User: This site mixes greasy helix and strand side chains with charged and polar groups. How can a nanobody cover the first while finding partners for the second?

The target is a KaiC-like domain-containing protein from a Desulfurococcaceae archaeon: MRVISDLRELMEVVYGRDVVLVVISRTGVPEARVLQKTLRRIEEKSRGLVTTVMFLSEELKNDTVTISLFFKGVEVVRQDGIFGNEKKDYEALKWTISSVLNSRGVETPF

The starting nanobody is: QVQLVESGGGLVQVGGSLRLSCVVSGSSFEFYTVGWYRQAPGKRREMVADINILGQPNYAGSVKGRFTISRDNAKKTSYLQMNNVKPEDTGVYYCRLYGAGDYWGQGTQVTVSS

Predicted starting complex, target first:
Amino acid sequence: MRVISDLRELMEVVYGRDVVLVVISRTGVPEARVLQKTLRRIEEKSRGLVTTVMFLSEELKNDTVTISLFFKGVEVVRQDGIFGNEKKDYEALKWTISSVLNSRGVETPF
Amino acid sequence: QVQLVESGGGLVQVGGSLRLSCVVSGSSFEFYTVGWYRQAPGKRREMVADINILGQPNYAGSVKGRFTISRDNAKKTSYLQMNNVKPEDTGVYYCRLYGAGDYWGQGTQVTVSS
């Protein structure tokens, strides 16, 4: 899991890796803390297929998070909010990632 | 405070062109998807286009090929270039920031006349 606050650095990751899961949030949001654990598990269980990023700003004023999945540099999923439960959030994201990758001919190691 | 101010609306003839602008203040503009929505008289507000944090656009089918959305993060501004406008493009056009927040502008009127 990478923590990034600079857009140029985010672009380098998204365009440099095949599968990138990005969480956009204000620092210190409870949902973001739940997602940190979830992202680490996704990256581990995907055996490095999925790169995970926390894209954080102190200037954001809302506690809601956004999740974007990028495939080969293109945003293919955008989701606002989460369940707020580590197990539910992991299973939902795993299903979403697997669904998207399978539809594009990529097998997932989940 | 996050504020969105649309401008550039007005009267335009069928087949003409118009450029809308949305200037944003009070936020980290680059962390949001920017959307343009419109509402015609008697209809629901509908998405016209959006552009994500990486500058990748999406369009409603009814405007694809005629409208172009862009963003300038340095100016905290989004543009909607409307070309070859049709009577059905008449309505109030709203700018929206969404993602880690949800904010709307007050709208700018576009009227397409023959």

Reply: It has to match shape and polarity patch by patch. All structures and binding effects here are computed, not measured. Numbering runs sequentially along each chain, without an antibody scheme, and every substitution is in the binder.

User: In CDR2, Q56 hydrogen-bonds to target Y15 and the backbone of target G73 and E75. Could Q56H weaken the predicted interaction?

Reply: Yes, it likely weakens it greatly. No reliable pose emerges. Histidine's ring probably cannot reproduce the reach and bonding geometry of glutamine's amide.

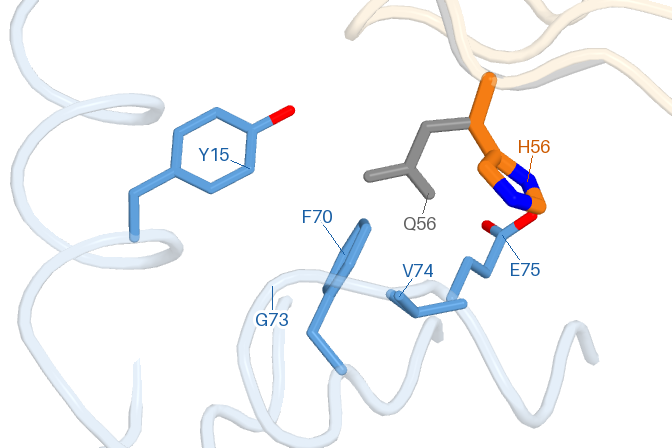
Q56H overlaid on the earlier pose near target Y15, G73 and E75, with the old side chain gray, the new orange and the target blue. Dashes in these pictures mark polar contacts in a single prediction; the text follows the consensus of the predictions, so the two can differ.

User: G101 in CDR3 grazes target N62. Hypothetically, would G101P make binding worse or better?

Reply: Neither, by prediction, so it is not kept. Proline also just grazes N62, and the loop apparently tolerates its rigidity.

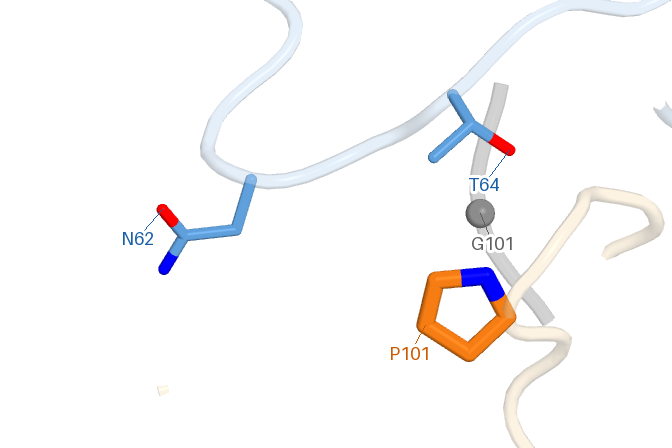
G101P near target N62 and T64.

User: E30 in CDR1 has no lasting target contact. Up, down or flat: how does E30Q affect predicted binding?

Reply: Flat, and E30 stays. Glutamine finds no partner either, suggesting that the charge matters little.

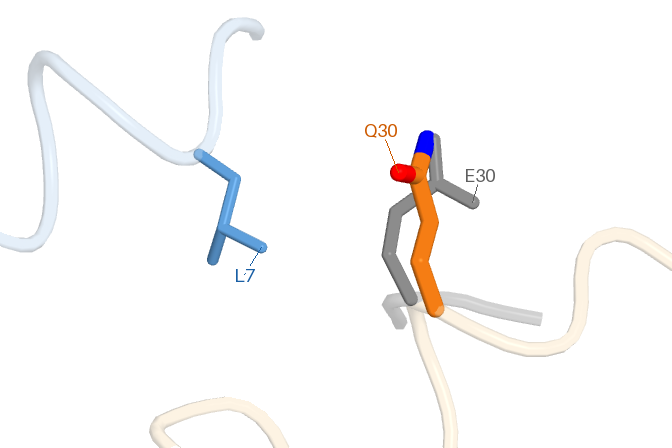
E30Q near target L7.

User: T33 in CDR1 brushes target R78. Is T33Y expected to improve binding, or be a liability?

Reply: It improves predicted binding and becomes the running best. Tyrosine lies against target T66, E75 and R78 and hydrogen-bonds to S68 and E75. A ring tipped with a hydroxyl seems well suited to this polar strand surface.

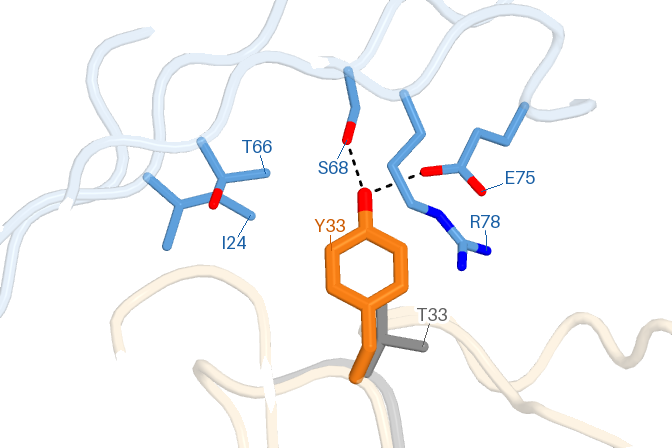
T33Y beside target T66, S68, E75 and R78.

User: F31 in CDR1 nestles among target I24, F55, L56, S57 and L60, while A100 in CDR3 touches L60. Does F31L with A100L retain, exceed or fall short of the running best's predicted binding?

Reply: It falls far short, with no dependable pose. Losing the ring or crowding position 100 could be responsible; this trial cannot separate them.

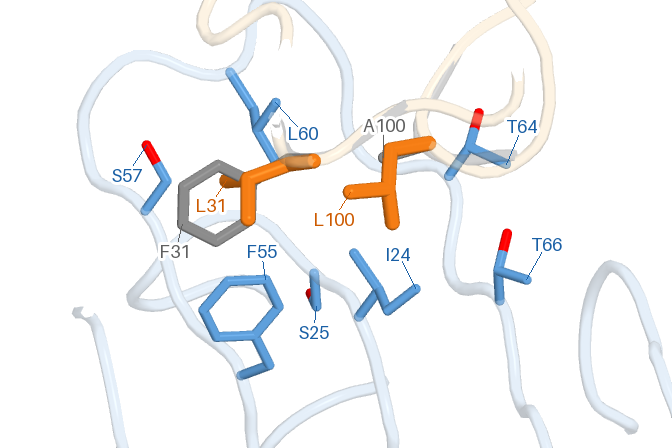
F31L and A100L overlaid on the earlier pose near target I24, F55 and L60.

User: At that same F31 patch, does F31I leave predicted binding intact?

Reply: No, it impairs it severely. Isoleucine keeps only target L60, and binder I53 loses target I24 and F55. A smaller aliphatic group probably cannot fill the space that the ring occupies.

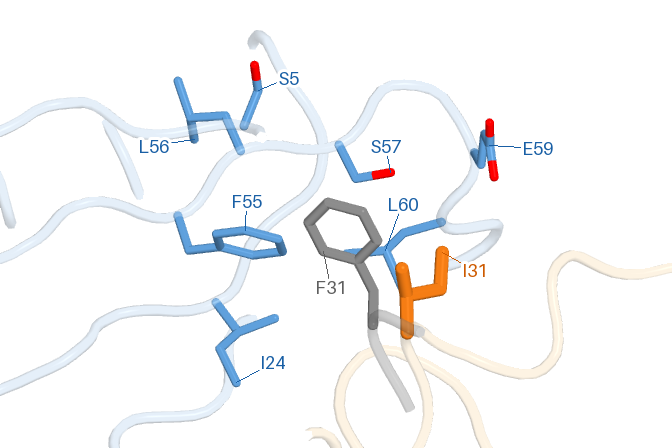
F31I among target I24, F55, S57 and L60.

User: S28 in CDR1 hydrogen-bonds to target S57 and E59. Could S28K weaken the interaction?

Reply: Yes, a large loss is predicted, and the pose becomes uncertain. Lysine might seem a natural partner for E59, but it is probably too long for a spot where serine bonds at close range.

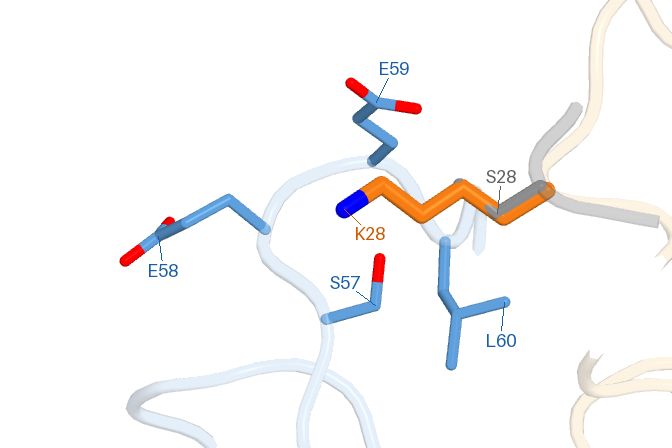
S28K overlaid on the earlier pose near target S57 and E59.

User: L54 in CDR2 rests against target L10, V14, Y15 and F70. Would L54W make modelled binding worse or better?

Reply: Much worse, with no trustworthy pose. Tryptophan is greasy enough, but likely too bulky for this hollow between helix and strand.

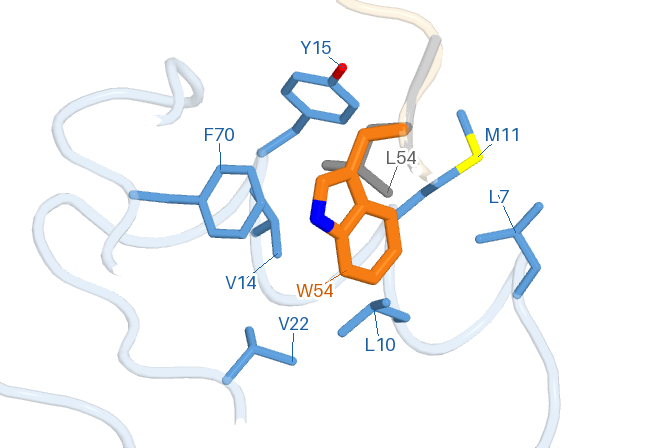
L54W overlaid on the earlier pose near target L10, V14, Y15 and F70.

User: F31 sits in its patch around target F55 and L60, and G99 in CDR3 makes a backbone hydrogen bond to target T66. Up, down or flat for F31L with G99M?

Reply: Predicted flat, so neither is kept. Leucine holds only target F55 and L60, while methionine preserves the backbone bond and adds packing with target T66, R78 and Q79. A gain may be offsetting a loss.

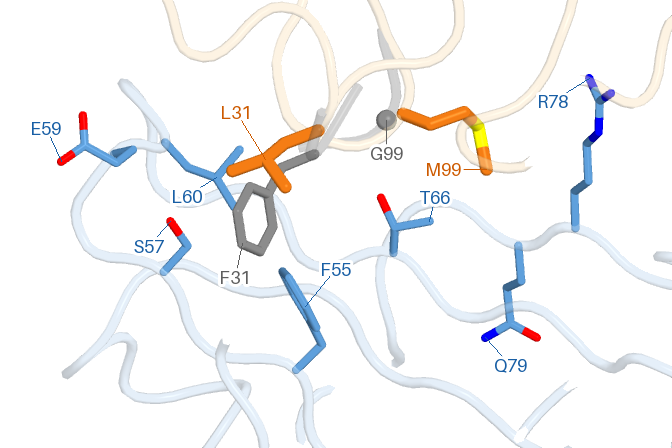
F31L and G99M near target F55, L60, T66 and R78.

User: A100 leans on target L60. Does A100G improve binding, or is it a liability?

Reply: It is a predicted liability. Glycine only skims L60 and its neighbors. The methyl group probably supplies useful packing and may steady the loop.

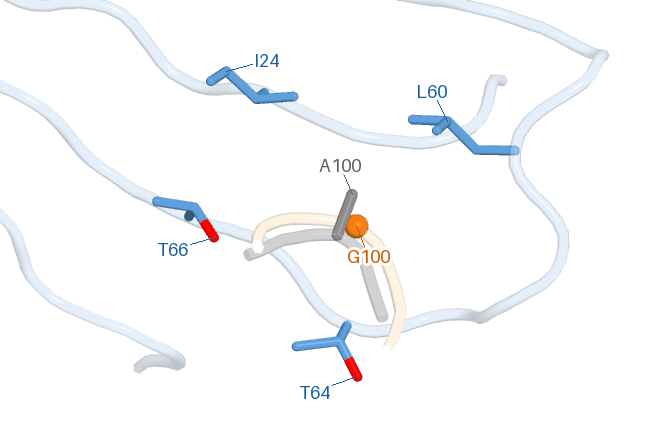
A100G near target L60, T64 and T66.

User: G26 in CDR1 skims target K61, and I53 in CDR2 contacts target L10, I24 and F55. Does G26D with I53L retain, exceed or fall short of the running best?

Reply: It exceeds it in predicted binding, and both carry forward. Leucine keeps I24 and F55, and aspartate still only skims K61. Binder S27 takes over from S28 in bonding to target E59, while S28 settles against target L60. CDR1 may be seated better, but neither substitution can be credited alone.

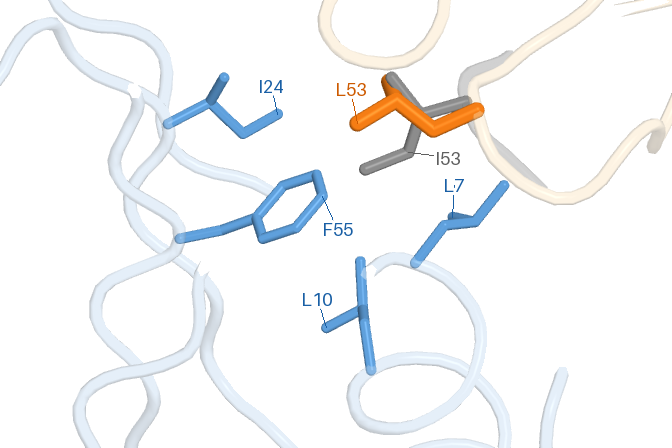
I53L among target L7, L10, I24 and F55.

User: Y33 contacts target T66, S68, E75 and R78. Does the reversion Y33T leave binding intact?

Reply: No, it impairs predicted binding. Threonine merely brushes R78, evidently too short to replace the ring's packing and hydrogen bonds.

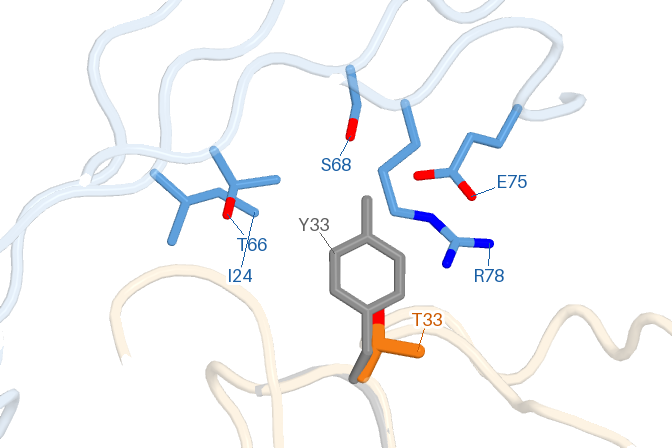
Y33T beside target T66, S68, E75 and R78.

User: Y33 has those same contacts, and G99 its backbone bond to target T66. Could Y33P with G99F weaken the interaction?

Reply: Yes, it likely weakens it greatly, leaving no credible pose. Proline gives up tyrosine's ring and hydroxyl, and phenylalanine may crowd the strand, but their shares are unknown.

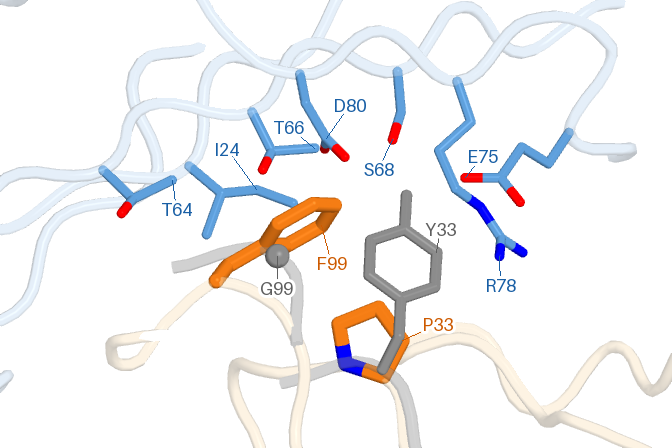
Y33P and G99F overlaid on the earlier pose near target T66, E75 and R78.

User: Back to A100, against target L60. Hypothetically, would A100L alone be worse or better?

Reply: Much worse, by prediction. Leucine touches target I24 and L60 and gains a backbone bond to N62, yet binder F31 loses target I24 and binder S28 loses target S57. The extra bulk seems to displace CDR1.

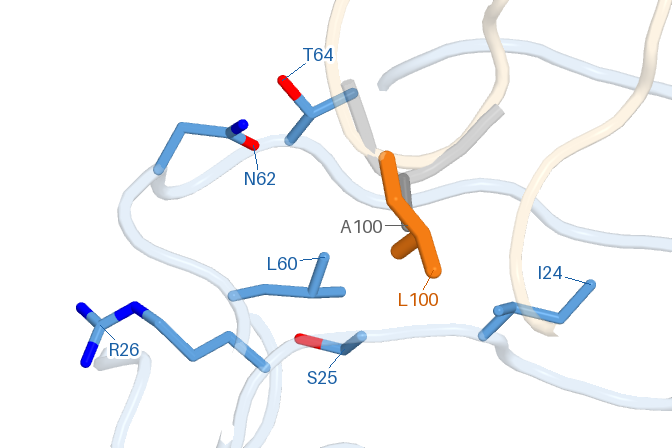
A100L near target I24, L60 and N62.

User: L53 meets target I24 and F55. Up, down or flat for L53V?

Reply: Sharply down in the prediction. Valine holds no consistent contact, and binder L54 loses target Y15. Unlike leucine and isoleucine, it is probably too short to anchor CDR2.

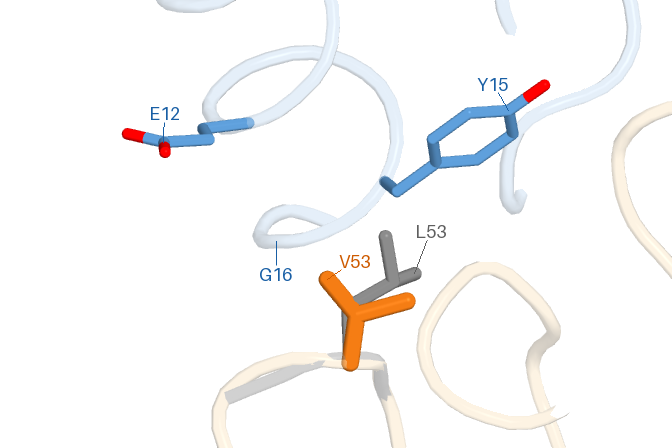
L53V with the old binder laid onto the new pose, near target E12, Y15 and G16.

User: Y103 in CDR3 lightly touches target K61 and N62. Does Y103E improve binding, or is it a liability?

Reply: It is a large predicted liability. Glutamate does not pair with K61, and binder S27 and S28 lose their bonds to target E59 and S57. Tyrosine may support the binder's loops, since its light contacts hardly explain the drop.

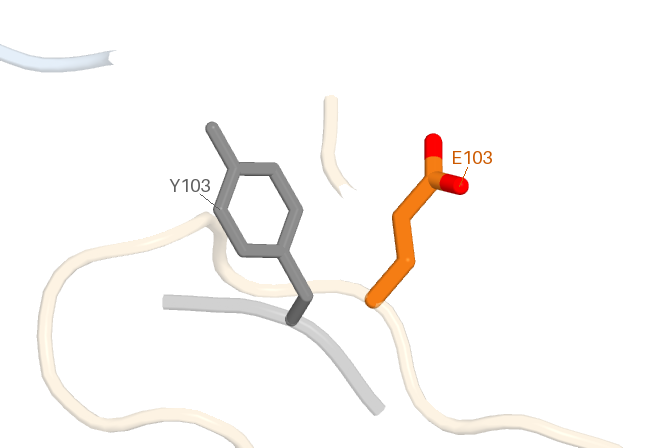
Y103E, with no target residue close enough to be drawn.

User: G101 grazes target N62 and T64. Does G101N retain, exceed or fall short of the running best?

Reply: Its predicted binding falls far short. Asparagine presses against target K61 and N62, while CDR1 loses contacts with target S57 and I24. Since proline was tolerated, a simple need for glycine does not explain this.

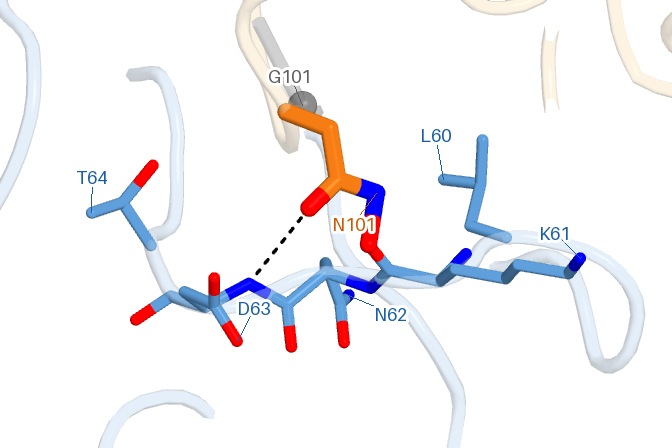
G101N near target K61, N62 and T64.

User: Y33 spans target T66, S68, E75 and R78, and G101 lies by target N62 and T64. Does Y33T with G101S leave binding intact?

Reply: No, predicted binding suffers badly. Threonine only brushes R78, and serine has no stable contact. The drop exceeds that of Y33T alone, suggesting that serine adds a cost, though the cause is unclear.

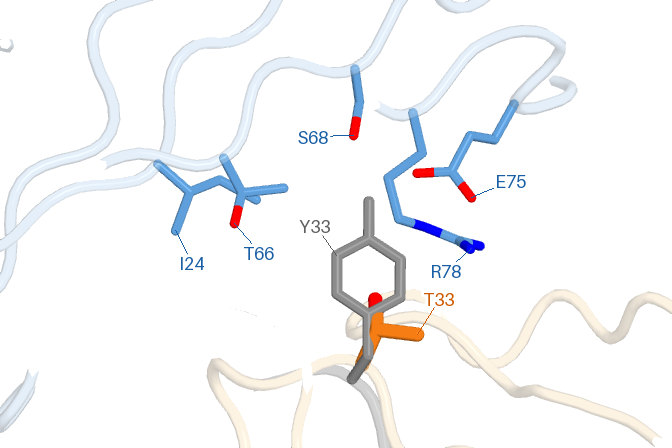
Y33T near target S68, E75 and R78.

User: G99 bonds to target T66 through its backbone. Could G99M alone weaken the interaction?

Reply: Unlikely; it should strengthen it, and it becomes the running best. Methionine keeps that bond and lies along target T66 and R78, while binder A100 gains a backbone bond to target N62. The flexible chain probably covers surface that glycine leaves bare, which fits its apparent offsetting of F31L earlier.

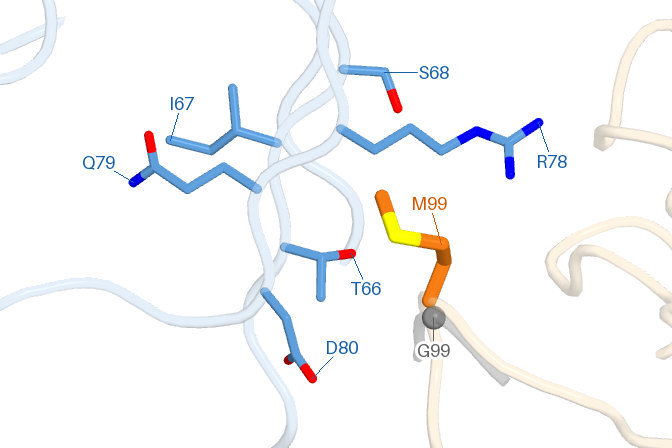
G99M beside target T66, R78 and Q79.

User: Which design is best overall, and what does this target want?

Reply: The design combining G26D, T33Y, I53L and G99M, predicted to bind far better than the start and with a confidently modelled interface: QVQLVESGGGLVQVGGSLRLSCVVSDSSFEFYYVGWYRQAPGKRREMVADINLLGQPNYAGSVKGRFTISRDNAKKTSYLQMNNVKPEDTGVYYCRLYMAGDYWGQGTQVTVSS

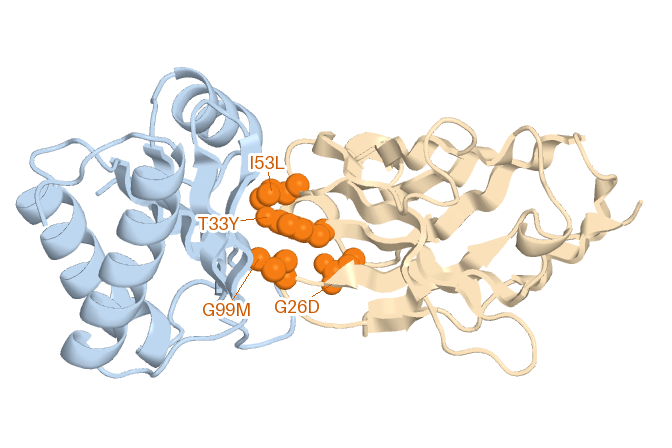
The final complex, with the target pale blue, the binder pale orange and changed side chains as orange spheres.

The predictions favor closely fitted hydrophobic groups: phenylalanine at binder position 31 against target F55 and L60, leucine or isoleucine at 53 by target F55, leucine at 54 against the helix, and alanine at 100 by target L60. On the polar strands they favor tyrosine at 33 and methionine at 99, near binder D50's untested salt bridge with target R78. Binder S28 and Q56 supply hydrogen bonds worth preserving.

They disfavor long or bulky replacements at binder positions 28, 54 and 100, smaller ones at 31, 33, 53 and 100, histidine at 56, glutamate at 103, and asparagine or probably serine at 101. Added size appears to pay only where there is room for it.